# Recognition of a cytidyltransferase surface by a helical minibinder

A leucine projects from a helix of the target, a Bacillales cytidyltransferase, into the middle of the site considered here. Beside it, a short loop and a strand offer backbone groups for hydrogen bonding.

Target sequence: MINQKKVLALIPARGGSKSIPKKNIVELYGKPLISWTIEAAINTPEIDKVIVSTDSIEIAQVALEYGAEIQMRPAELAEDSSLVIDTIHYVLKELEKKGEWYDFVTLLEPTAPLRTSEDISSCIRLLCEKSLDSTATFKEADLNPIRAWKIEGNVPTTFIEGAIPWLPRQELPTAHQLNGAVYVTKVEKLLESKKEIIMGNIGAVIMPKERSVDIDDRIDLLMADFIMKKKFEDKE

Starting binder, 74 residues: SREERRRRLRERHRALLAMRKNFGGNYRYFMEQYELSGSGEEKDIYIRIYRVFEKTFARVMRELAEVEEAMRRA

Folding the sequences together gives this model.
Amino acid sequence: MINQKKVLALIPARGGSKSIPKKNIVELYGKPLISWTIEAAINTPEIDKVIVSTDSIEIAQVALEYGAEIQMRPAELAEDSSLVIDTIHYVLKELEKKGEWYDFVTLLEPTAPLRTSEDISSCIRLLCEKSLDSTATFKEADLNPIRAWKIEGNVPTTFIEGAIPWLPRQELPTAHQLNGAVYVTKVEKLLESKKEIIMGNIGAVIMPKERSVDIDDRIDLLMADFIMKKKFEDKE
Amino acid sequence: SREERRRRLRERHRALLAMRKNFGGNYRYFMEQYELSGSGEEKDIYIRIYRVFEKTFARVMRELAEVEEAMRRA
Repeated sequence: MINQKKVLALIPARGGSKSIPKKNIVELYGKPLISWTIEAAINTPEIDKVIVSTDSIEIAQVALEYGAEIQMRPAELAEDSSLVIDTIHYVLKELEKKGEWYDFVTLLEPTAPLRTSEDISSCIRLLCEKSLDSTATFKEADLNPIRAWKIEGNVPTTFIEGAIPWLPRQELPTAHQLNGAVYVTKVEKLLESKKEIIMGNIGAVIMPKERSVDIDDRIDLLMADFIMKKKFEDKE
Repeated sequence: SREERRRRLRERHRALLAMRKNFGGNYRYFMEQYELSGSGEEKDIYIRIYRVFEKTFARVMRELAEVEEAMRRA
């Protein structure tokens, strides 16, 4: 709750994964991957409800153990081609059937285990303080767009017409990208959306690159584990 | 520090209260799914989930009592 506005945290967690079997419950630093996201959400004061949306009973058992509310979703909303906006609509519709209404959805992907409750709270507070429609977390871009190329056949052209990719880093404008860690959007905007999960007047919270890990494969998992080990060793 | 310990206790207390709040919704949901399930295998799955719920609820309630006692002493 913030300024009498109700906030839902939604953690989408399908059972299927191509890169890591059962990725959302694979162990990271001694706990299931999804547990880090559940704990961050539960520890966020502005959040009124934490829902894990899943098609997997195994994921539901883990999420329950960490104190999340569970909503099972139909298998058709857990396919590789499924859009996250369709899951958001389904979750909101099921809550509406129970007479539950929220002003904001905070979308939290399990694959961003290093985002914290403070990152989430910063997005929610920024949205309210600046009267925005959405907020999201960003990191500095891995590749500056000025340095990107298109290749058609064997013919390269700069991705941005007229770009000079050889400029020194200090002469390039700073570029940012979404890091997938936090999205906060007004429910009224989400209900109108077909594909987008942030829209309208958008605000940014910048996260450090080292906490912007997105778990896709085993290398990402090893990197996240190493970063977490360093973080906890420095606190001891 | 004493103040850092007090802050961590308050944060943990808030998290445990949030977890307690979630258990009522989960209980009702899984009982509904159990009643709707058609086979003994499906029912066994929901029984296993219910056992996780019972263990988690007992742990949360025990930890909540411990944190509240520690907060009274701080």

This leucine, target L64, meets N26 and F30 from the binder's first helix and V52 and F53 from its second. All structures and outcomes are computed predictions, with no measurements behind them. Each variant carries substitutions in the current lead, initially the starting binder, and only improvements are carried forward.

## 1. E11R+M19R

In the first helix, binder E11 has no steady partner, while M19 rests against target I42 and G67. With E11R+M19R, predicted association is disfavored relative to the current lead. No reliable bound arrangement emerges. A charge beside target I42 may be costly, although the two effects cannot be separated.

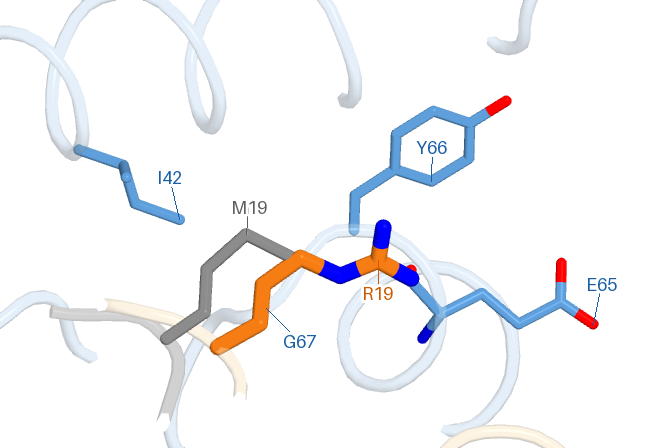
M19R near target I42, E65, Y66 and G67, with the old side chain gray, the new one orange and target residues blue. Dashes in these pictures mark polar contacts in a single prediction; a bond that most other predictions lack is treated as absent in the text.

## 2. N26S

Binder N26 lies against target L64 and E69 and hydrogen-bonds to the backbone of A68 and I70. The N26S variant's modelled binding is stronger, and it becomes the current lead. Serine keeps only the bond to target I70, while binder N22 gains contact with target A68. A smaller residue probably lets the helix settle more comfortably.

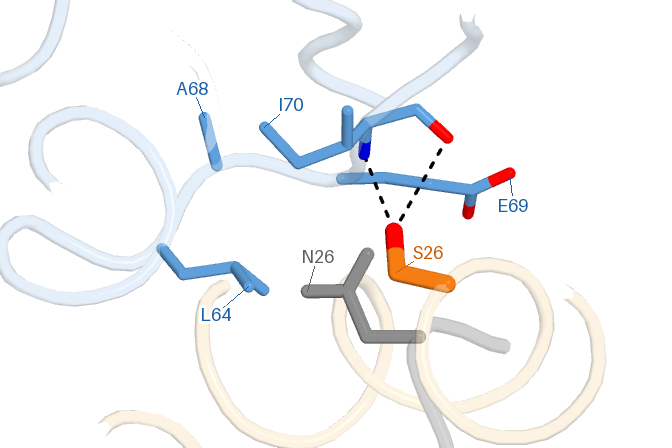
N26S beside target L64, A68, E69 and I70.

## 3. A18D+F30D

Binder A18 grazes target I42, and F30 covers target L64 and I70. With aspartate at both positions, this is likely a far poorer binder than the current lead. The complex cannot be placed with confidence. Burying a carboxylate against nonpolar side chains is a plausible penalty, but neither substitution is tested alone.

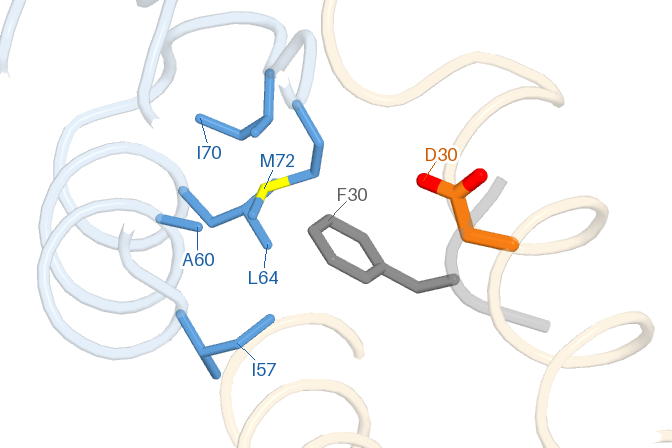
F30D, overlaid on the earlier design's pose, with target I57, L64, I70 and M72.

## 4. G25I

Binder G25 lies just within reach of target E69 and K98. For the binder carrying G25I, computed association is strongly disfavored relative to the current lead. No dependable pose results, perhaps because a branched, nonpolar side chain fits badly among these charged neighbors.

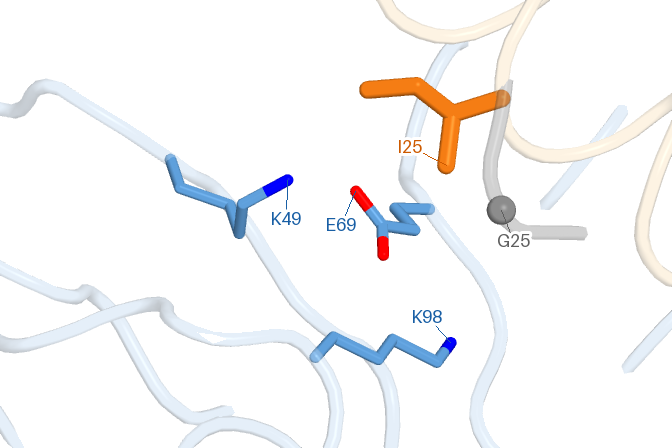
G25I facing target K49, E69 and K98.

## 5. I49F

On the second helix, binder I49 contacts target I57 and Q61. The I49F variant's predicted binding is on par with that of the current lead, so isoleucine stays. The ring keeps both partners and adds target A60, suggesting room for bulk but little reward for it.

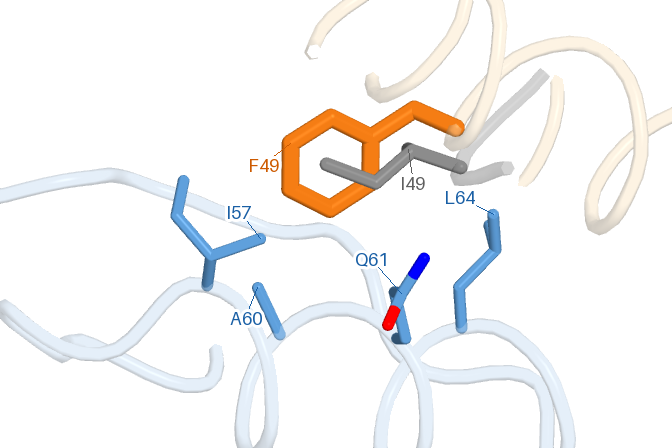
I49F against target I57, A60, Q61 and L64.

## 6. N22S

Binder N22 hydrogen-bonds to the backbone of target G67 and leans on A68 and E69. N22S likely gives a poorer binder than the current lead. Serine retains the bond but loses the packing. Binder F23 also parts from target G67, and binder S26 from target I70, so asparagine's greater reach seems to help seat its neighbors.

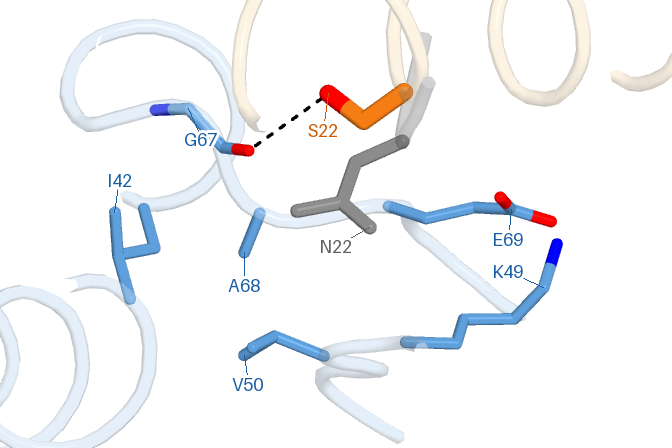
N22S near target V50, G67, A68 and E69.

## 7. R48Q

Binder R48, on the second helix, only brushes target Q61. With R48Q, expected association is about level with the current lead, and arginine is retained. Glutamine touches Q61 just as lightly, and binder N22 loses contact with target A68. The positive charge appears dispensable.

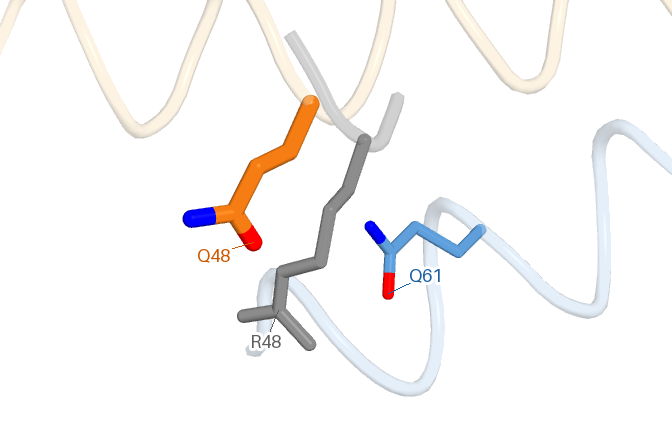
R48Q beside target Q61.

## 8. F23L

Binder F23, on the first helix, sits against G67 in the target loop. The F23L variant's modelled binding is far stronger, making it the current lead. Leucine contacts target L64 instead. The smaller aliphatic side chain presumably fits better between the helices, where it finds a nonpolar partner.

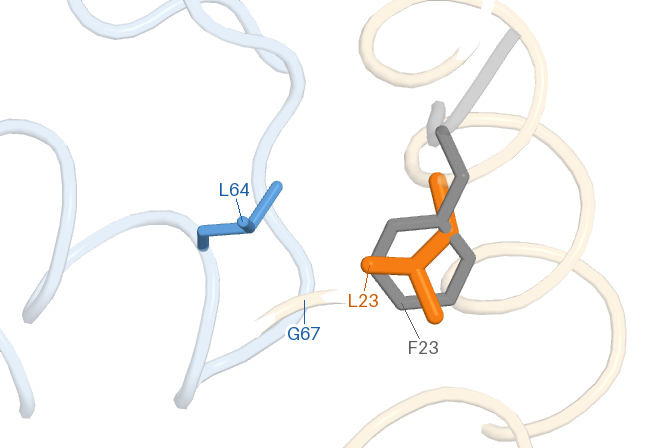
F23L with target L64 and G67.

## 9. F30I+F53W

Binder F30 and F53 approach target L64 from different helices, and F30 also meets target I70. F30I+F53W is likely a better binder, and becomes the current lead. I30 only skims its two partners, W53 stays on target L64, and binder Y29 gains contacts with target I70 and Q71. Redistributing bulk may bring the tyrosine closer to the strand, though the credit belongs to the pair.

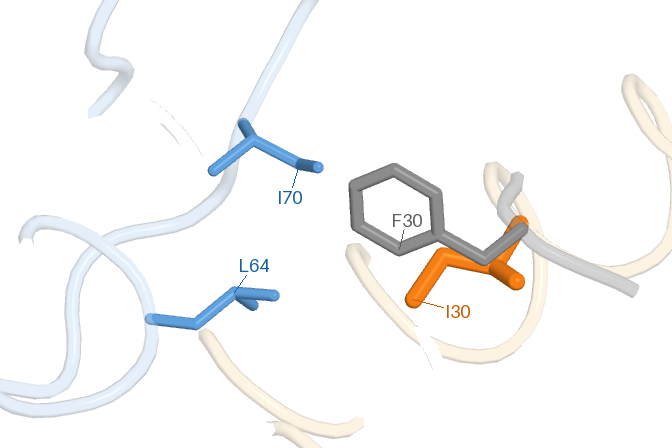
F30I beside target L64 and I70.

## 10. N22K

Binder N22 now bonds to the backbone of both target V50 and G67, while contacting A68 and E69. With N22K, predicted association is heavily disfavored relative to the current lead. The pose shifts, leaving lysine in glancing contact with target I42 and G67. Binder R14, M19 and K21 lose target P45, I42 and D48, respectively. Lysine probably cannot replace a compact amide that both donates and accepts hydrogen bonds.

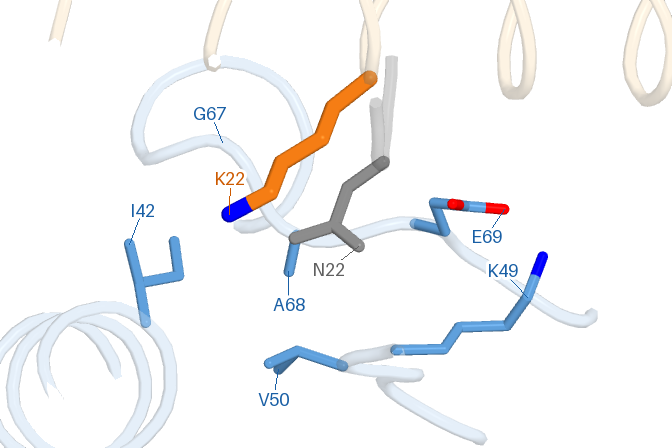
N22K among target I42, V50, G67, A68 and E69.

## 11. A15I+L23E

Binder A15 grazes target I42 and N43, and L23 now touches target L64 only lightly. The A15I+L23E variant's computed binding is much weaker than that of the current lead. Neither new residue holds a steady contact. Binder R14 loses target P45 and binder N22 loses target A68, although binder I49 reaches target L64. Glutamate may suit this nonpolar neighborhood poorly, but added bulk at position 15 could also contribute.

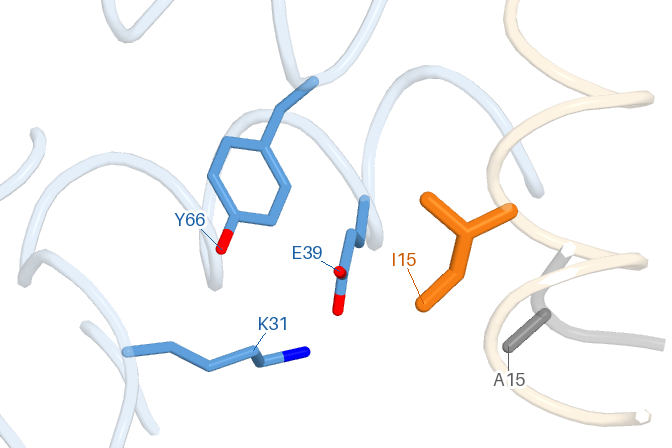
A15I, with the old binder overlaid on the new pose, and target K31, E39 and Y66.

## 12. R48T

Binder R48 still makes only marginal contact with target Q61. R48T likely yields a far poorer binder than the current lead. No trustworthy pose is found, and the contacts do not explain why. Since glutamine is tolerated in an earlier lead, threonine's low helix propensity is one possible cause.

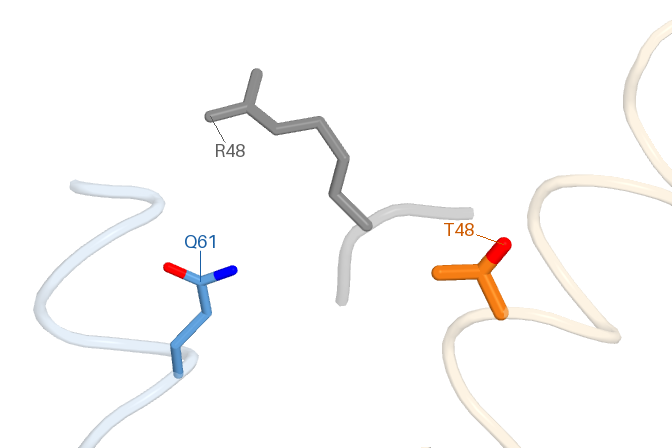
R48T, overlaid on the earlier design's pose, near target Q61.

## 13. G25D+R59I

Binder G25 scarcely reaches target E69, while R59, on the second helix, bonds to the backbone of target E65. For G25D+R59I, modelled association is disfavored relative to the current lead. D25 forms a salt bridge with target K49 but presses against the like-charged E69. I59 has no steady partner, and binder K21 now lies near target K49. Repulsion and the lost hydrogen bond may together outweigh the new ion pair.

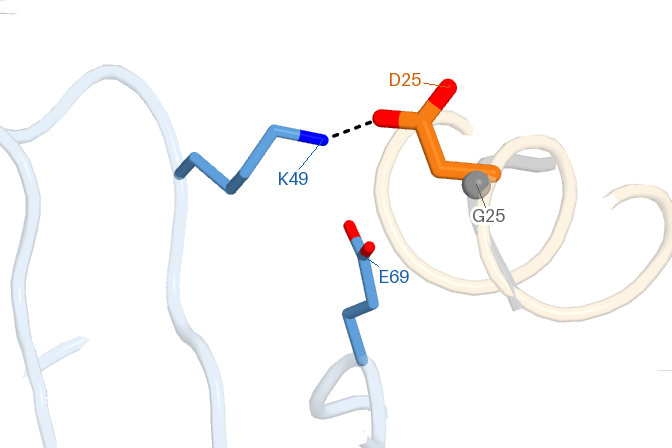
G25D with target K49 and E69.

## 14. M19N+S26Y

Binder M19 contacts target I42 and G67, and S26 bonds to the backbone of target I70. The M19N+S26Y variant's predicted binding is far weaker than that of the current lead. Its placement is uncertain. Lost nonpolar contact at position 19, crowding at position 26, or both could be responsible.

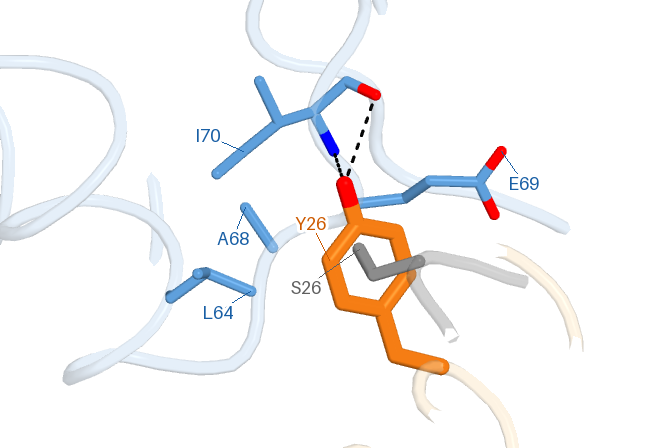
S26Y near target L64, A68, E69 and I70.

## 15. S26R+I45K

Binder S26 holds the target strand at I70, while I45, on the second helix, rests on target I57. S26R+I45K is likely a much poorer binder than the current lead. No convincing complex emerges. Arginine may be too long for the serine's niche, and lysine may spoil a hydrophobic contact, but their shares are unresolved.

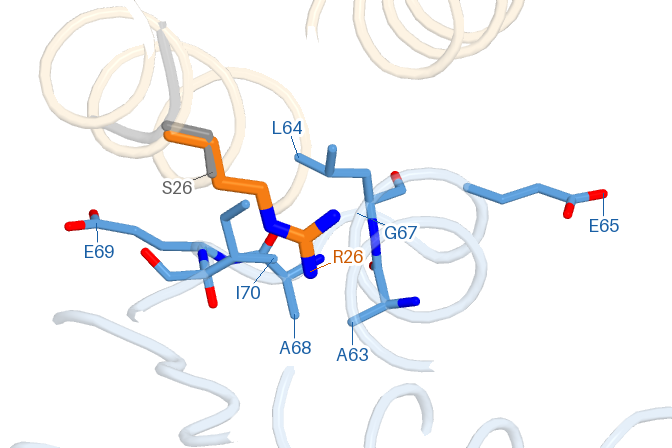
S26R, overlaid on the earlier design's pose, with target L64, A68, E69 and I70.

## What the target favors

The best design is variant 9, carrying N26S+F23L+F30I+F53W, and it is predicted to bind far better than the start, with a confidently modelled interface.

Final sequence: SREERRRRLRERHRALLAMRKNLGGSYRYIMEQYELSGSGEEKDIYIRIYRVWEKTFARVMRELAEVEEAMRRA

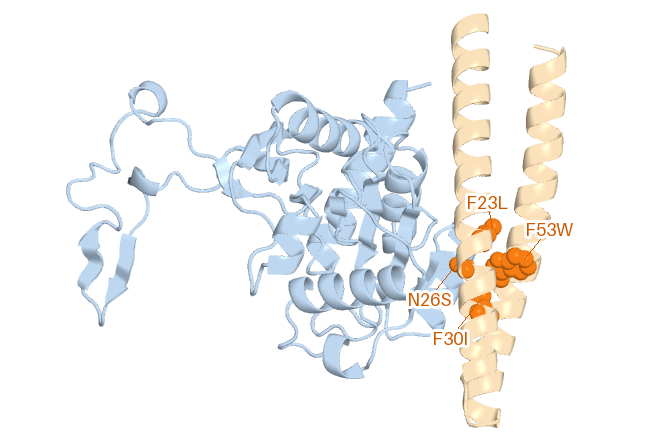
The final complex, with the target pale blue, the binder pale orange and side chains that differ from the start as orange spheres.

Along the target's loop and strand, the predictions favor compact polar residues that bond to backbone: asparagine at binder position 22 for target V50 and G67, and serine at 26 for target I70. Binder K21, Y29 and R59 add backbone bonds to target D48, M72 and E65, respectively, and binder E32 forms a salt bridge with target K98.

Around target L64, they favor well-fitted nonpolar residues: leucine at binder position 23, and isoleucine at 30 together with tryptophan at 53. Binder M19 covers target I42, while binder I45 and I49 cover target I57.

The predictions argue for keeping glycine at binder position 25 and avoiding serine or lysine at 22 and threonine at 48. Less certainly, because the evidence comes from paired substitutions, they also disfavor large side chains at 26 and charged or polar ones at 19, 23, 30 and 45.